# Nanobody design against a Shewanella DUF2384 domain-containing protein

A surface that mixes oily and polar groups poses a double problem: a binder must cover the hydrophobic side chains without stranding hydrogen-bonding groups away from water. The site on this Shewanella DUF2384 domain-containing protein was such a surface, built from helices and loops. No laboratory measurement was involved; every structure and outcome was computed.

Target sequence: MVDVSKSRELLEKAIGQYFSENEKKYIYPLLLNWSGNADNIISWFENEPIPAFGNKTAKSLCGSGQAEQVIEYLKAIESGGFA

Starting nanobody: QVQLVESGGGLVQAGGSLRLSCAASGFTFSRRVAYWYRQAPGKEREWVAAIIGPDDLTRYADSVKGRFTISRDNAKNTVYLQMNSLKPEDTAVYYCNVPVAERGGTLENYWGQGTQVTVSA

Here is the predicted structure of the unmutated complex.
């Protein structure tokens, strides 16, 4: 079983600077539900291009002040409502 | 199972318009990301437009901005691409695409079969 508090700690170290505490309350459960392994999330955040945003990564978008757009994107790709 | 079916392609003269549709089954477009891509012969598939829910934020490739409009009709579970002021360079197979963050840390992409758009000079 993946240690959720360890994964949360790793996630906080890698991406915590980009989000407010209120934003974290929302996005960390989404991210950890997507993957209990923080390394997968961090790899996506740092390396995966997002076509809708000029192939920029989530990290790049957050670094240019667009963290809110990254949050909306995450809401829009999560699997929770599929048949 | 998720299925996406594009329609509305055809032959049109330069300067004309077409509206493409992407109808979904086994998937609901409401509040989701949906993309249009296109692929011209001998070229790589390229992103064209996105609609990102729930606020229906729209984004476009520079080559189509101002000419193409992506929209969504949740009642019909359909995404549209309105293409105006068409140019021969817009000739391509157009694809509907939805990305989904699946449990286990994967990002799955679902594609339709594509619809051919041909713009004559």
């Amino acid at each position: 079983m993946v240690d959720v508090s360890k994964s949360r700690e790793l996630l906080e170290k890698a991406i915590g600077q980009y989000f407010s505490e209120n934003e974290k309350k929302y996005i960390y459960p989404l991210l950890l539900n997507w993957s209990g392994n923080a390394d997968n999330i961090i790899s996506w955040f740092e390396n995966e291009p997002i076509p809708a945003f000029g192939n920029k990564t989530a990290k790049s978008l957050c670094g240019s002040g667009q963290a809110e757009q990254v949050i909306e994107y995450l809401k829009a790709i999560e699997s929770g409502g599929f048949a | 199972q998720v299925q996406l079916v594009e329609s509305g392609g055809g032959l049109v003269q330069a300067g004309g318009s077409l509206r493409l549709s992407c109808a979904a089954s086994g998937f609901t477009f409401s509040r989701r990301v949906a993309y249009w891509y296109r692929q011209a012969p001998g070229k790589e598939r390229e992103w064209v437009a996105a609609i990102i829910g729930p606020d229906d934020l729209t984004r476009y490739a520079d080559s189509v901005k101002g000419r193409f409009t992506i929209s969504r009709d949740n009642a019909k579970n359909t995404v549209y691409l309105q293409m105006n002021s068409l140019k021969p360079e817009d000739t391509a197979v157009y694809y509907c695409n939805v990305p989904v963050a699946e449990r286990g840390g994967t990002l799955e992409n679902y594609w339709g079969q594509g619809t051919q758009v041909t713009v004559s000079a």

Numbering runs sequentially along each chain, not by an antibody scheme. All replacements were in the binder, and each round was built on and compared with the reference, the best design up to that point.

## Round 1: F27I+G105L

F27I+G105L was predicted to impair binding. In CDR1, I27 reached target F82, where phenylalanine had made no lasting contact. In CDR3, L105 lay against target W34 and W44, but the backbone hydrogen bonds from binder positions 105 and 106 to W34 disappeared. The added hydrophobic contact apparently did not repay that loss.

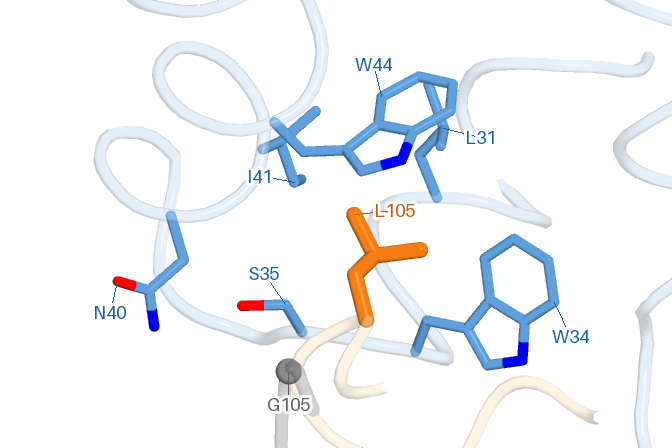
G105L near target W34 and W44, with the old side chain gray, the new one orange and target residues blue. In every panel, a dashed line is a polar contact in that particular model; the discussion ignores those that don't recur across predictions.

## Round 2: V33G+G104N

With V33G+G104N, predicted affinity decreased sharply. Binder V33 had covered target Y73, A76 and I77, while G104 had bonded backbone to backbone with target W34. No reliable pose emerged, and either replacement could have been responsible.

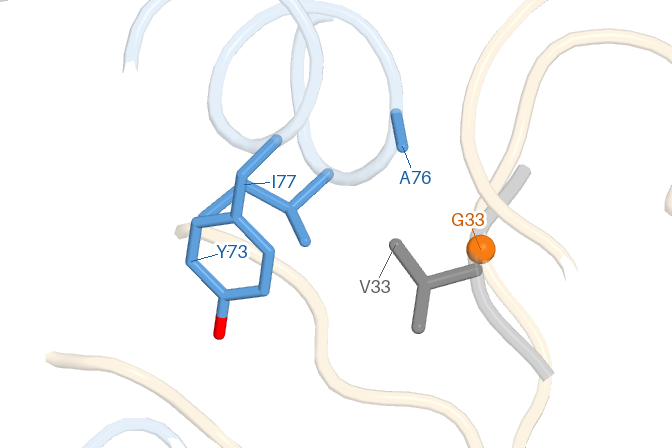
V33G beside target Y73, A76 and I77.

## Round 3: V33G+L57Q

V33G+L57Q was predicted to impair binding severely, again leaving the pose uncertain. Binder L57 in CDR2 had no persistent target contact, so suspicion fell on V33G, shared with round 2. Glycine offers no side chain to cover a hydrophobic patch.

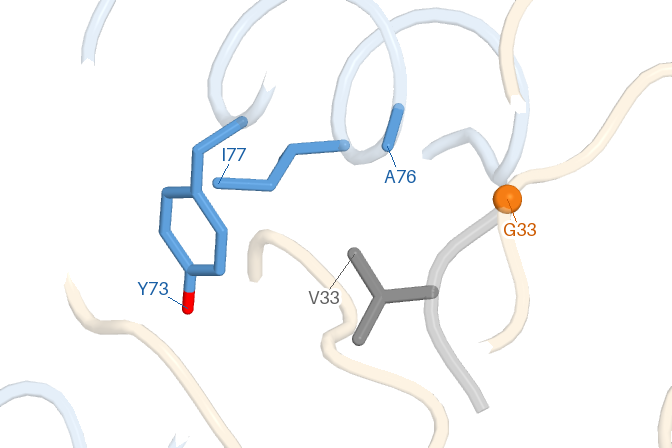
V33G with target Y73, A76 and I77.

## Round 4: G105Y

G105Y alone decreased predicted affinity. The glycine had hydrogen-bonded to the backbone of target W34; the tyrosine variant could not be placed reliably. Glycine adopts backbone angles that other residues resist, which this loop may have needed.

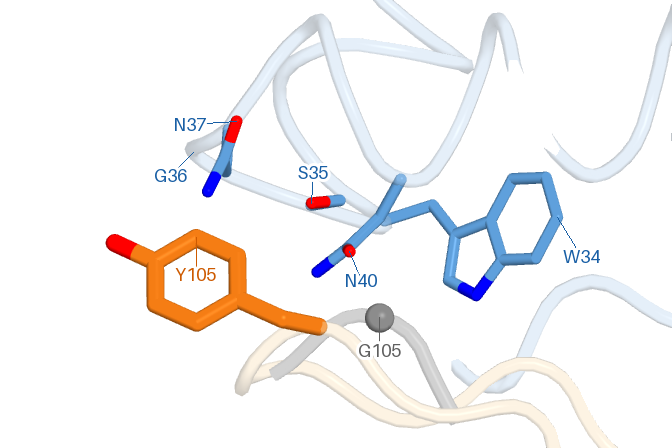
G105Y near target W34, S35 and N40.

## Round 5: F29V+E102K

F29V+E102K was predicted to improve binding, and the pair entered the reference. Binder position 29 had no stable target contact before or after, and K102 kept the backbone bond to target W34.

Elsewhere, binder I52 and P54 gained contact with target E72, and P54 with target K75. Binder R32 lost its bond to target E78, and V33 lost its bond to target A76 and its contact with I77. Reversing the charge at 102 may have suited a site bearing glutamates, but no new salt bridge appeared, and neither replacement was tested alone.

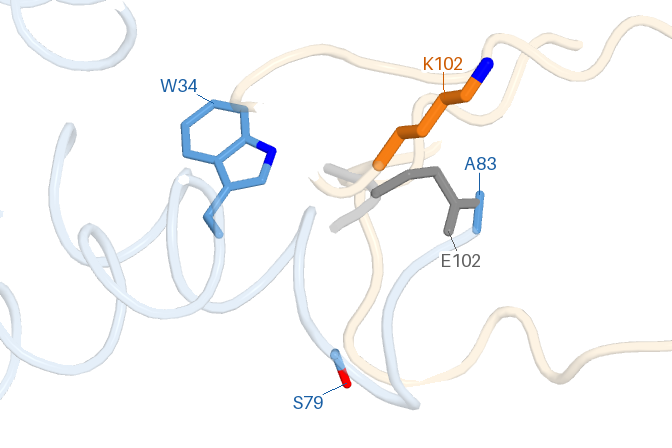
E102K with target W34, S79 and A83.

## Round 6: P99H+G104M

Predicted affinity fell steeply with P99H+G104M, and no dependable pose was found. Binder P99 had only grazed target I77, whereas the backbone of G104 had bonded to target W34 and N40. Exchanging both a proline and a glycine could have reshaped CDR3.

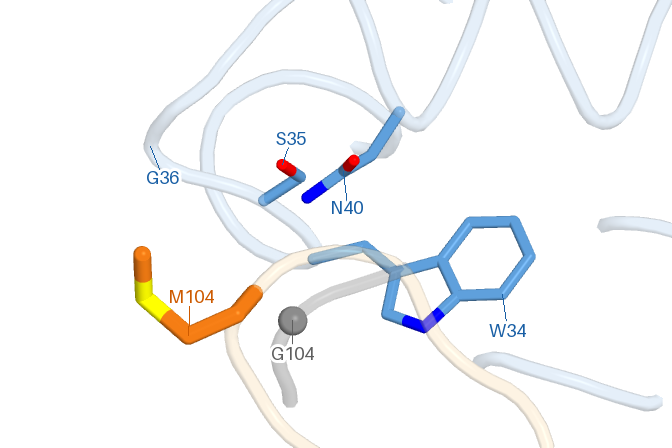
G104M near target W34 and N40.

## Round 7: A101I+L107G

A101I+L107G was predicted to impair binding greatly. Binder A101 had nestled against target W34, I77 and F82, with backbone bonds to I77 and A83; binder L107 had also touched I77. The new pose was unresolved, but isoleucine may have crowded one spot while glycine emptied another.

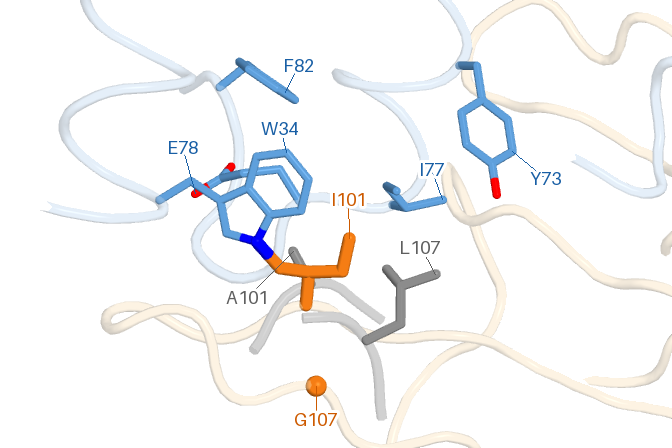
A101I and L107G among target W34, I77 and F82.

## Round 8: P99G

P99G by itself caused a large decrease in predicted affinity. Only a glancing contact with target I77 was lost directly, but binder R31 displaced R32 at target S79, and binder V33 left target A76. Proline restricts its backbone, so it probably mattered by holding CDR3 in shape.

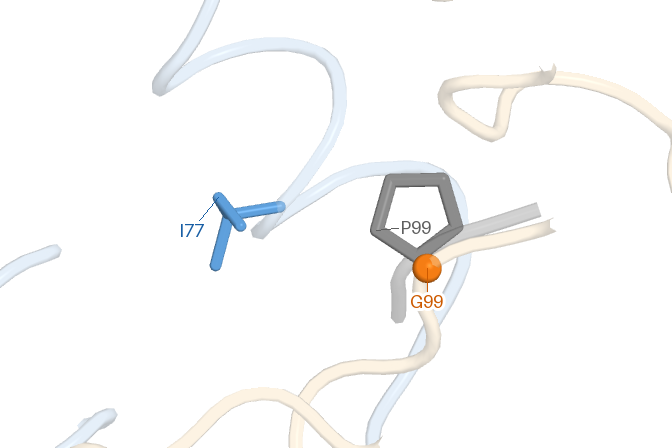
P99G beside target I77.

## Round 9: Y35G

Y35G was predicted to impair binding heavily. The binder's tyrosine had rested on target P51 and A52, and glycine made no lasting contact. Binder Y37 reached P51 instead, while R32 and V33 lost contacts with target S79 and A76, respectively. Aromatic rings stack well on proline, and removing this one seemingly shifted the interface.

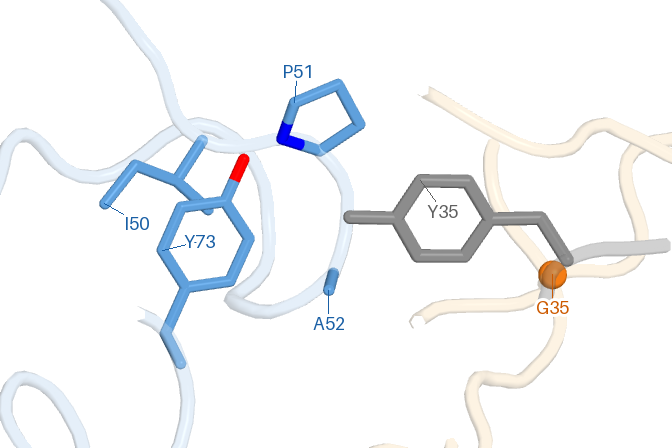
Y35G near target P51 and A52.

## Round 10: G53Y+K102S

For G53Y+K102S, predicted affinity dropped markedly, with no trustworthy pose. Binder G53 had brushed target E72 and A76, and K102 had bonded to target W34 through its backbone. Serine could in principle keep that bond, so added bulk at 53 or lost charge at 102 seemed likelier causes.

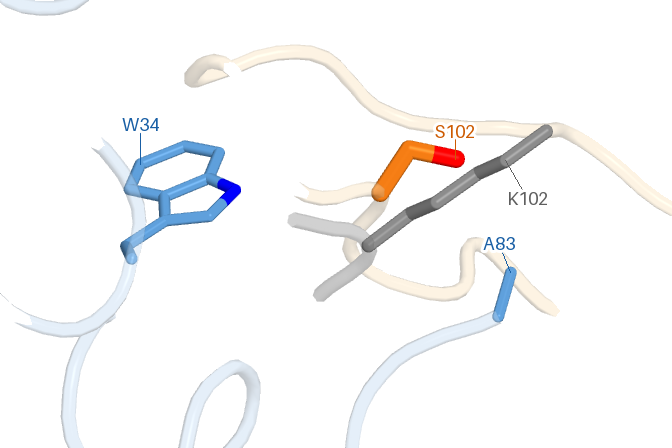
K102S with target W34 and A83.

## Round 11: Y35F+R103Y

Y35F+R103Y was predicted to impair binding badly, and the pose became uncertain. Phenylalanine retained the ring that had covered target P51 and A52, losing only the hydroxyl. Binder R103 had hydrogen-bonded to target N33 and leaned on F82, a double role tyrosine might struggle to copy, though the effects were not separated.

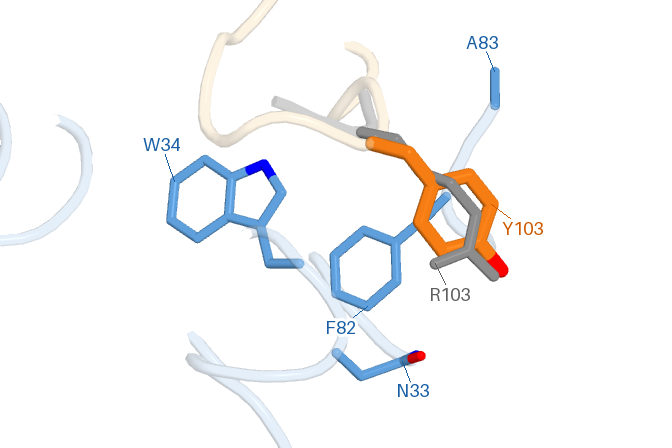
R103Y near target N33 and F82.

## Round 12: Y35H+G105L

Y35H+G105L greatly decreased predicted affinity and gave no convincing pose. Histidine offered a smaller, more polar ring for target P51 and A52, while leucine replaced a glycine bonded to target W34. Either could have contributed.

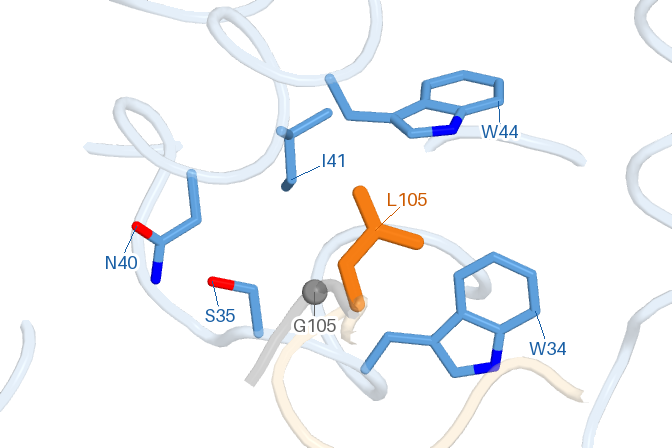
G105L beside target W34, N40 and W44.

## Round 13: R32Y+R59Y

R32Y+R59Y was predicted to impair binding substantially. Binder Y32 touched target G80 in place of arginine's bond to the S79 backbone. Binder Y59 kept contact with target F53 but lost the bond to the A52 backbone, and binder P54 and D55 lost contacts with target E72. Long, flexible donors may reach these carbonyls better than rigid rings.

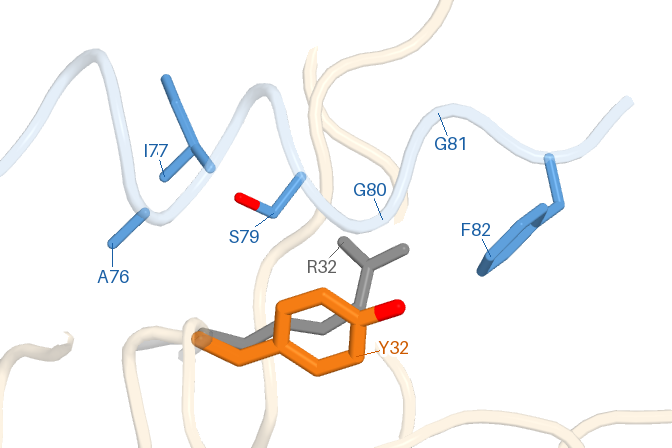
R32Y near target S79 and G80.

## Round 14: G53L+Y110W

Predicted affinity decreased with G53L+Y110W. Binder L53 only skimmed target A76, and W110 lost tyrosine's faint contact with target A83. Binder Y35 and I52 gained contacts with target A52, but W47 left it, and I52 and P54 left target E72. The extra bulk seemed to rearrange the interface without extending it.

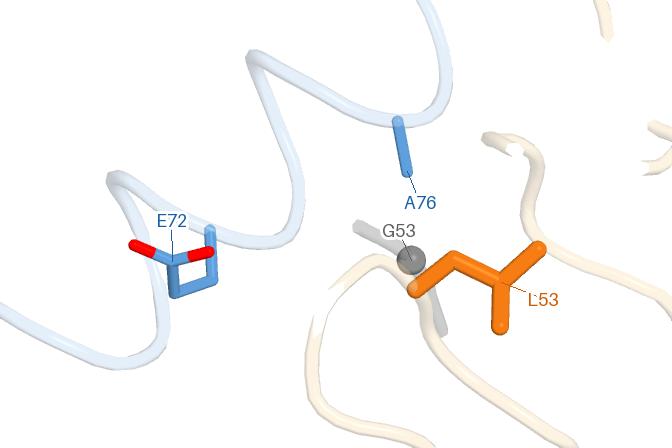
G53L beside target E72 and A76.

## Round 15: R32K

R32K was predicted to improve binding and was carried forward. Lysine kept the positive charge and the bond to the backbone of target S79, while shedding arginine's packing against that residue. A slimmer donor may have fitted better, although the contacts did not explain the gain.

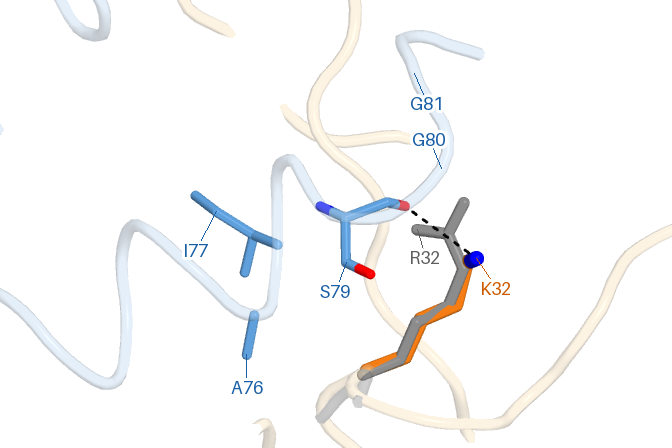
R32K near target S79 and G80.

## Round 16: R31N+P54R

R31N+P54R increased predicted affinity, and both replacements joined the reference. Binder N31 grazed target A76 and S79 as arginine had. Binder R54 gave up proline's contacts with target E72 and K75, and binder I52 and D55 also left E72. Separating acidic D55 from E72 might have eased repulsion, but no new contact accounted for the result.

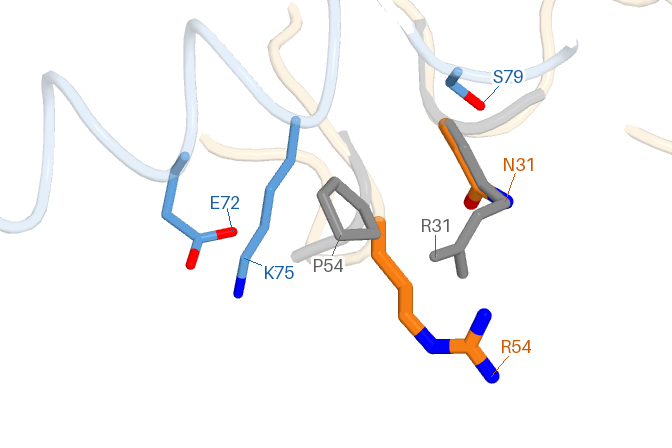
R31N and P54R with target E72, K75 and S79.

## Round 17: V100L

V100L was predicted to impair binding severely, despite adding just one carbon. Valine had rested on target A83; leucine merely brushed target I77. Binder A101 lost its backbone bond to A83, and R103 its bonds to target N33. Valine's compact, branched shape probably helped align the neighboring loop residues.

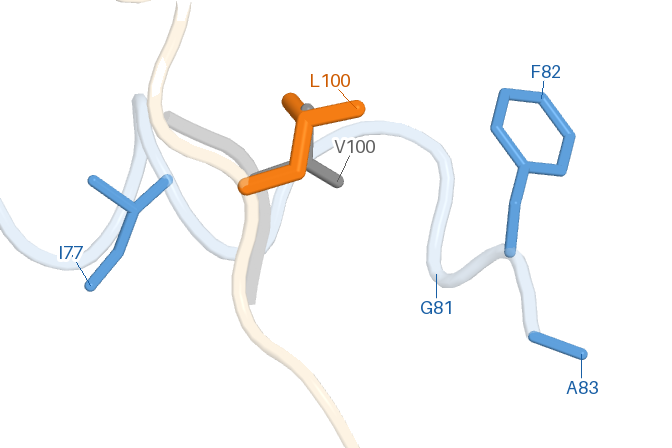
V100L near target I77 and A83.

## Round 18: G53Y+G105Y

With G53Y+G105Y came a large decrease in predicted affinity. Binder Y53 expanded glycine's slight contact to cover target E72 and A76. Binder Y105 kept the backbone bond to target W34 and lay against W34, S35, N40 and W44. However, binder V100 and A101 lost their hold on target A83, and A101 on F82, suggesting that the new contacts displaced more valuable ones.

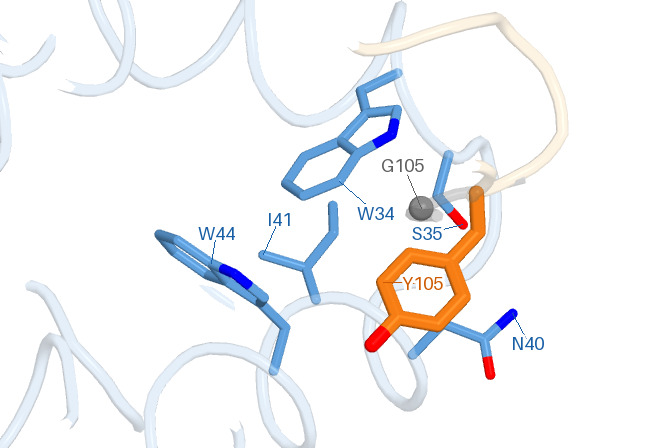
G105Y among target W34, S35, N40 and W44.

## Round 19: G105P+L107I

G105P+L107I was predicted to impair binding strongly. Proline, which lacks a backbone NH, touched target W34, S35 and N40 but lost glycine's bond to W34. Binder I107 kept contact with target I77 and added W34. Meanwhile, binder K32, V100 and A101 lost contacts with target S79, A83 and F82, respectively, suggesting another costly shift.

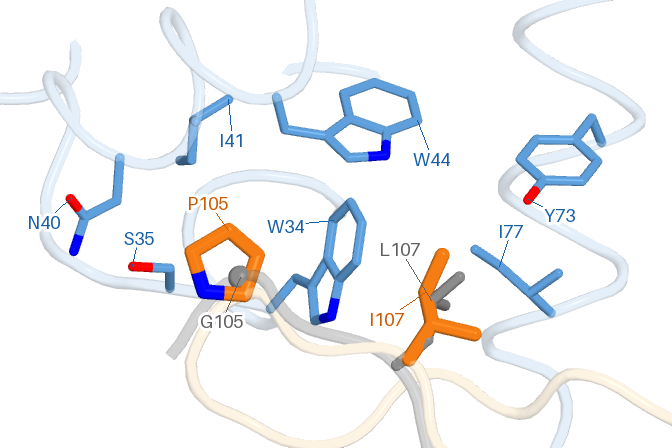
G105P and L107I near target W34, N40 and I77.

## What the predictions favor

The best design came from round 16 and carried F29V+R31N+R32K+P54R+E102K. Its modelled interface was confident, and its predicted binding was far better than at the start.

Final nanobody: QVQLVESGGGLVQAGGSLRLSCAASGFTVSNKVAYWYRQAPGKEREWVAAIIGRDDLTRYADSVKGRFTISRDNAKNTVYLQMNSLKPEDTAVYYCNVPVAKRGGTLENYWGQGTQVTVSA

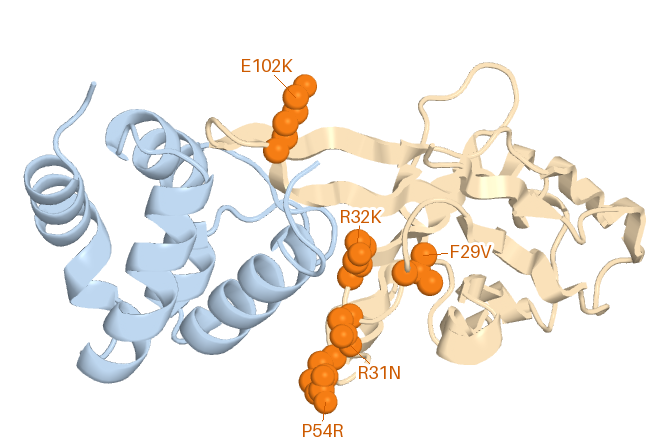
The final complex, with the target pale blue, the binder pale orange and side chains differing from the start as orange spheres.

The predictions favored a CDR3 whose backbone, at binder positions 102 and 104–106, hydrogen-bonded to target W34. Binder P99 and V100 each outperformed a single replacement. Small A101 fitted against target W34, I77 and F82, and R103 supplied bonds to target N33. Glycine did best at binder position 105, and every design replacing G104 or G53 fared worse, though those were paired replacements.

Elsewhere, the favored binder covered target Y73 and A76 with hydrophobic V33, target P51 and A52 with aromatic Y35 and W47, and target F53 with I52 and R59. Long, positive donors, binder K32 and R59, reached the backbone at target S79 and A52.

The predictions argued against stripping side chains from these hydrophobic patches, loosening CDR3, or adding bulk that traded the contacts with target S79, F82 and A83 for new ones.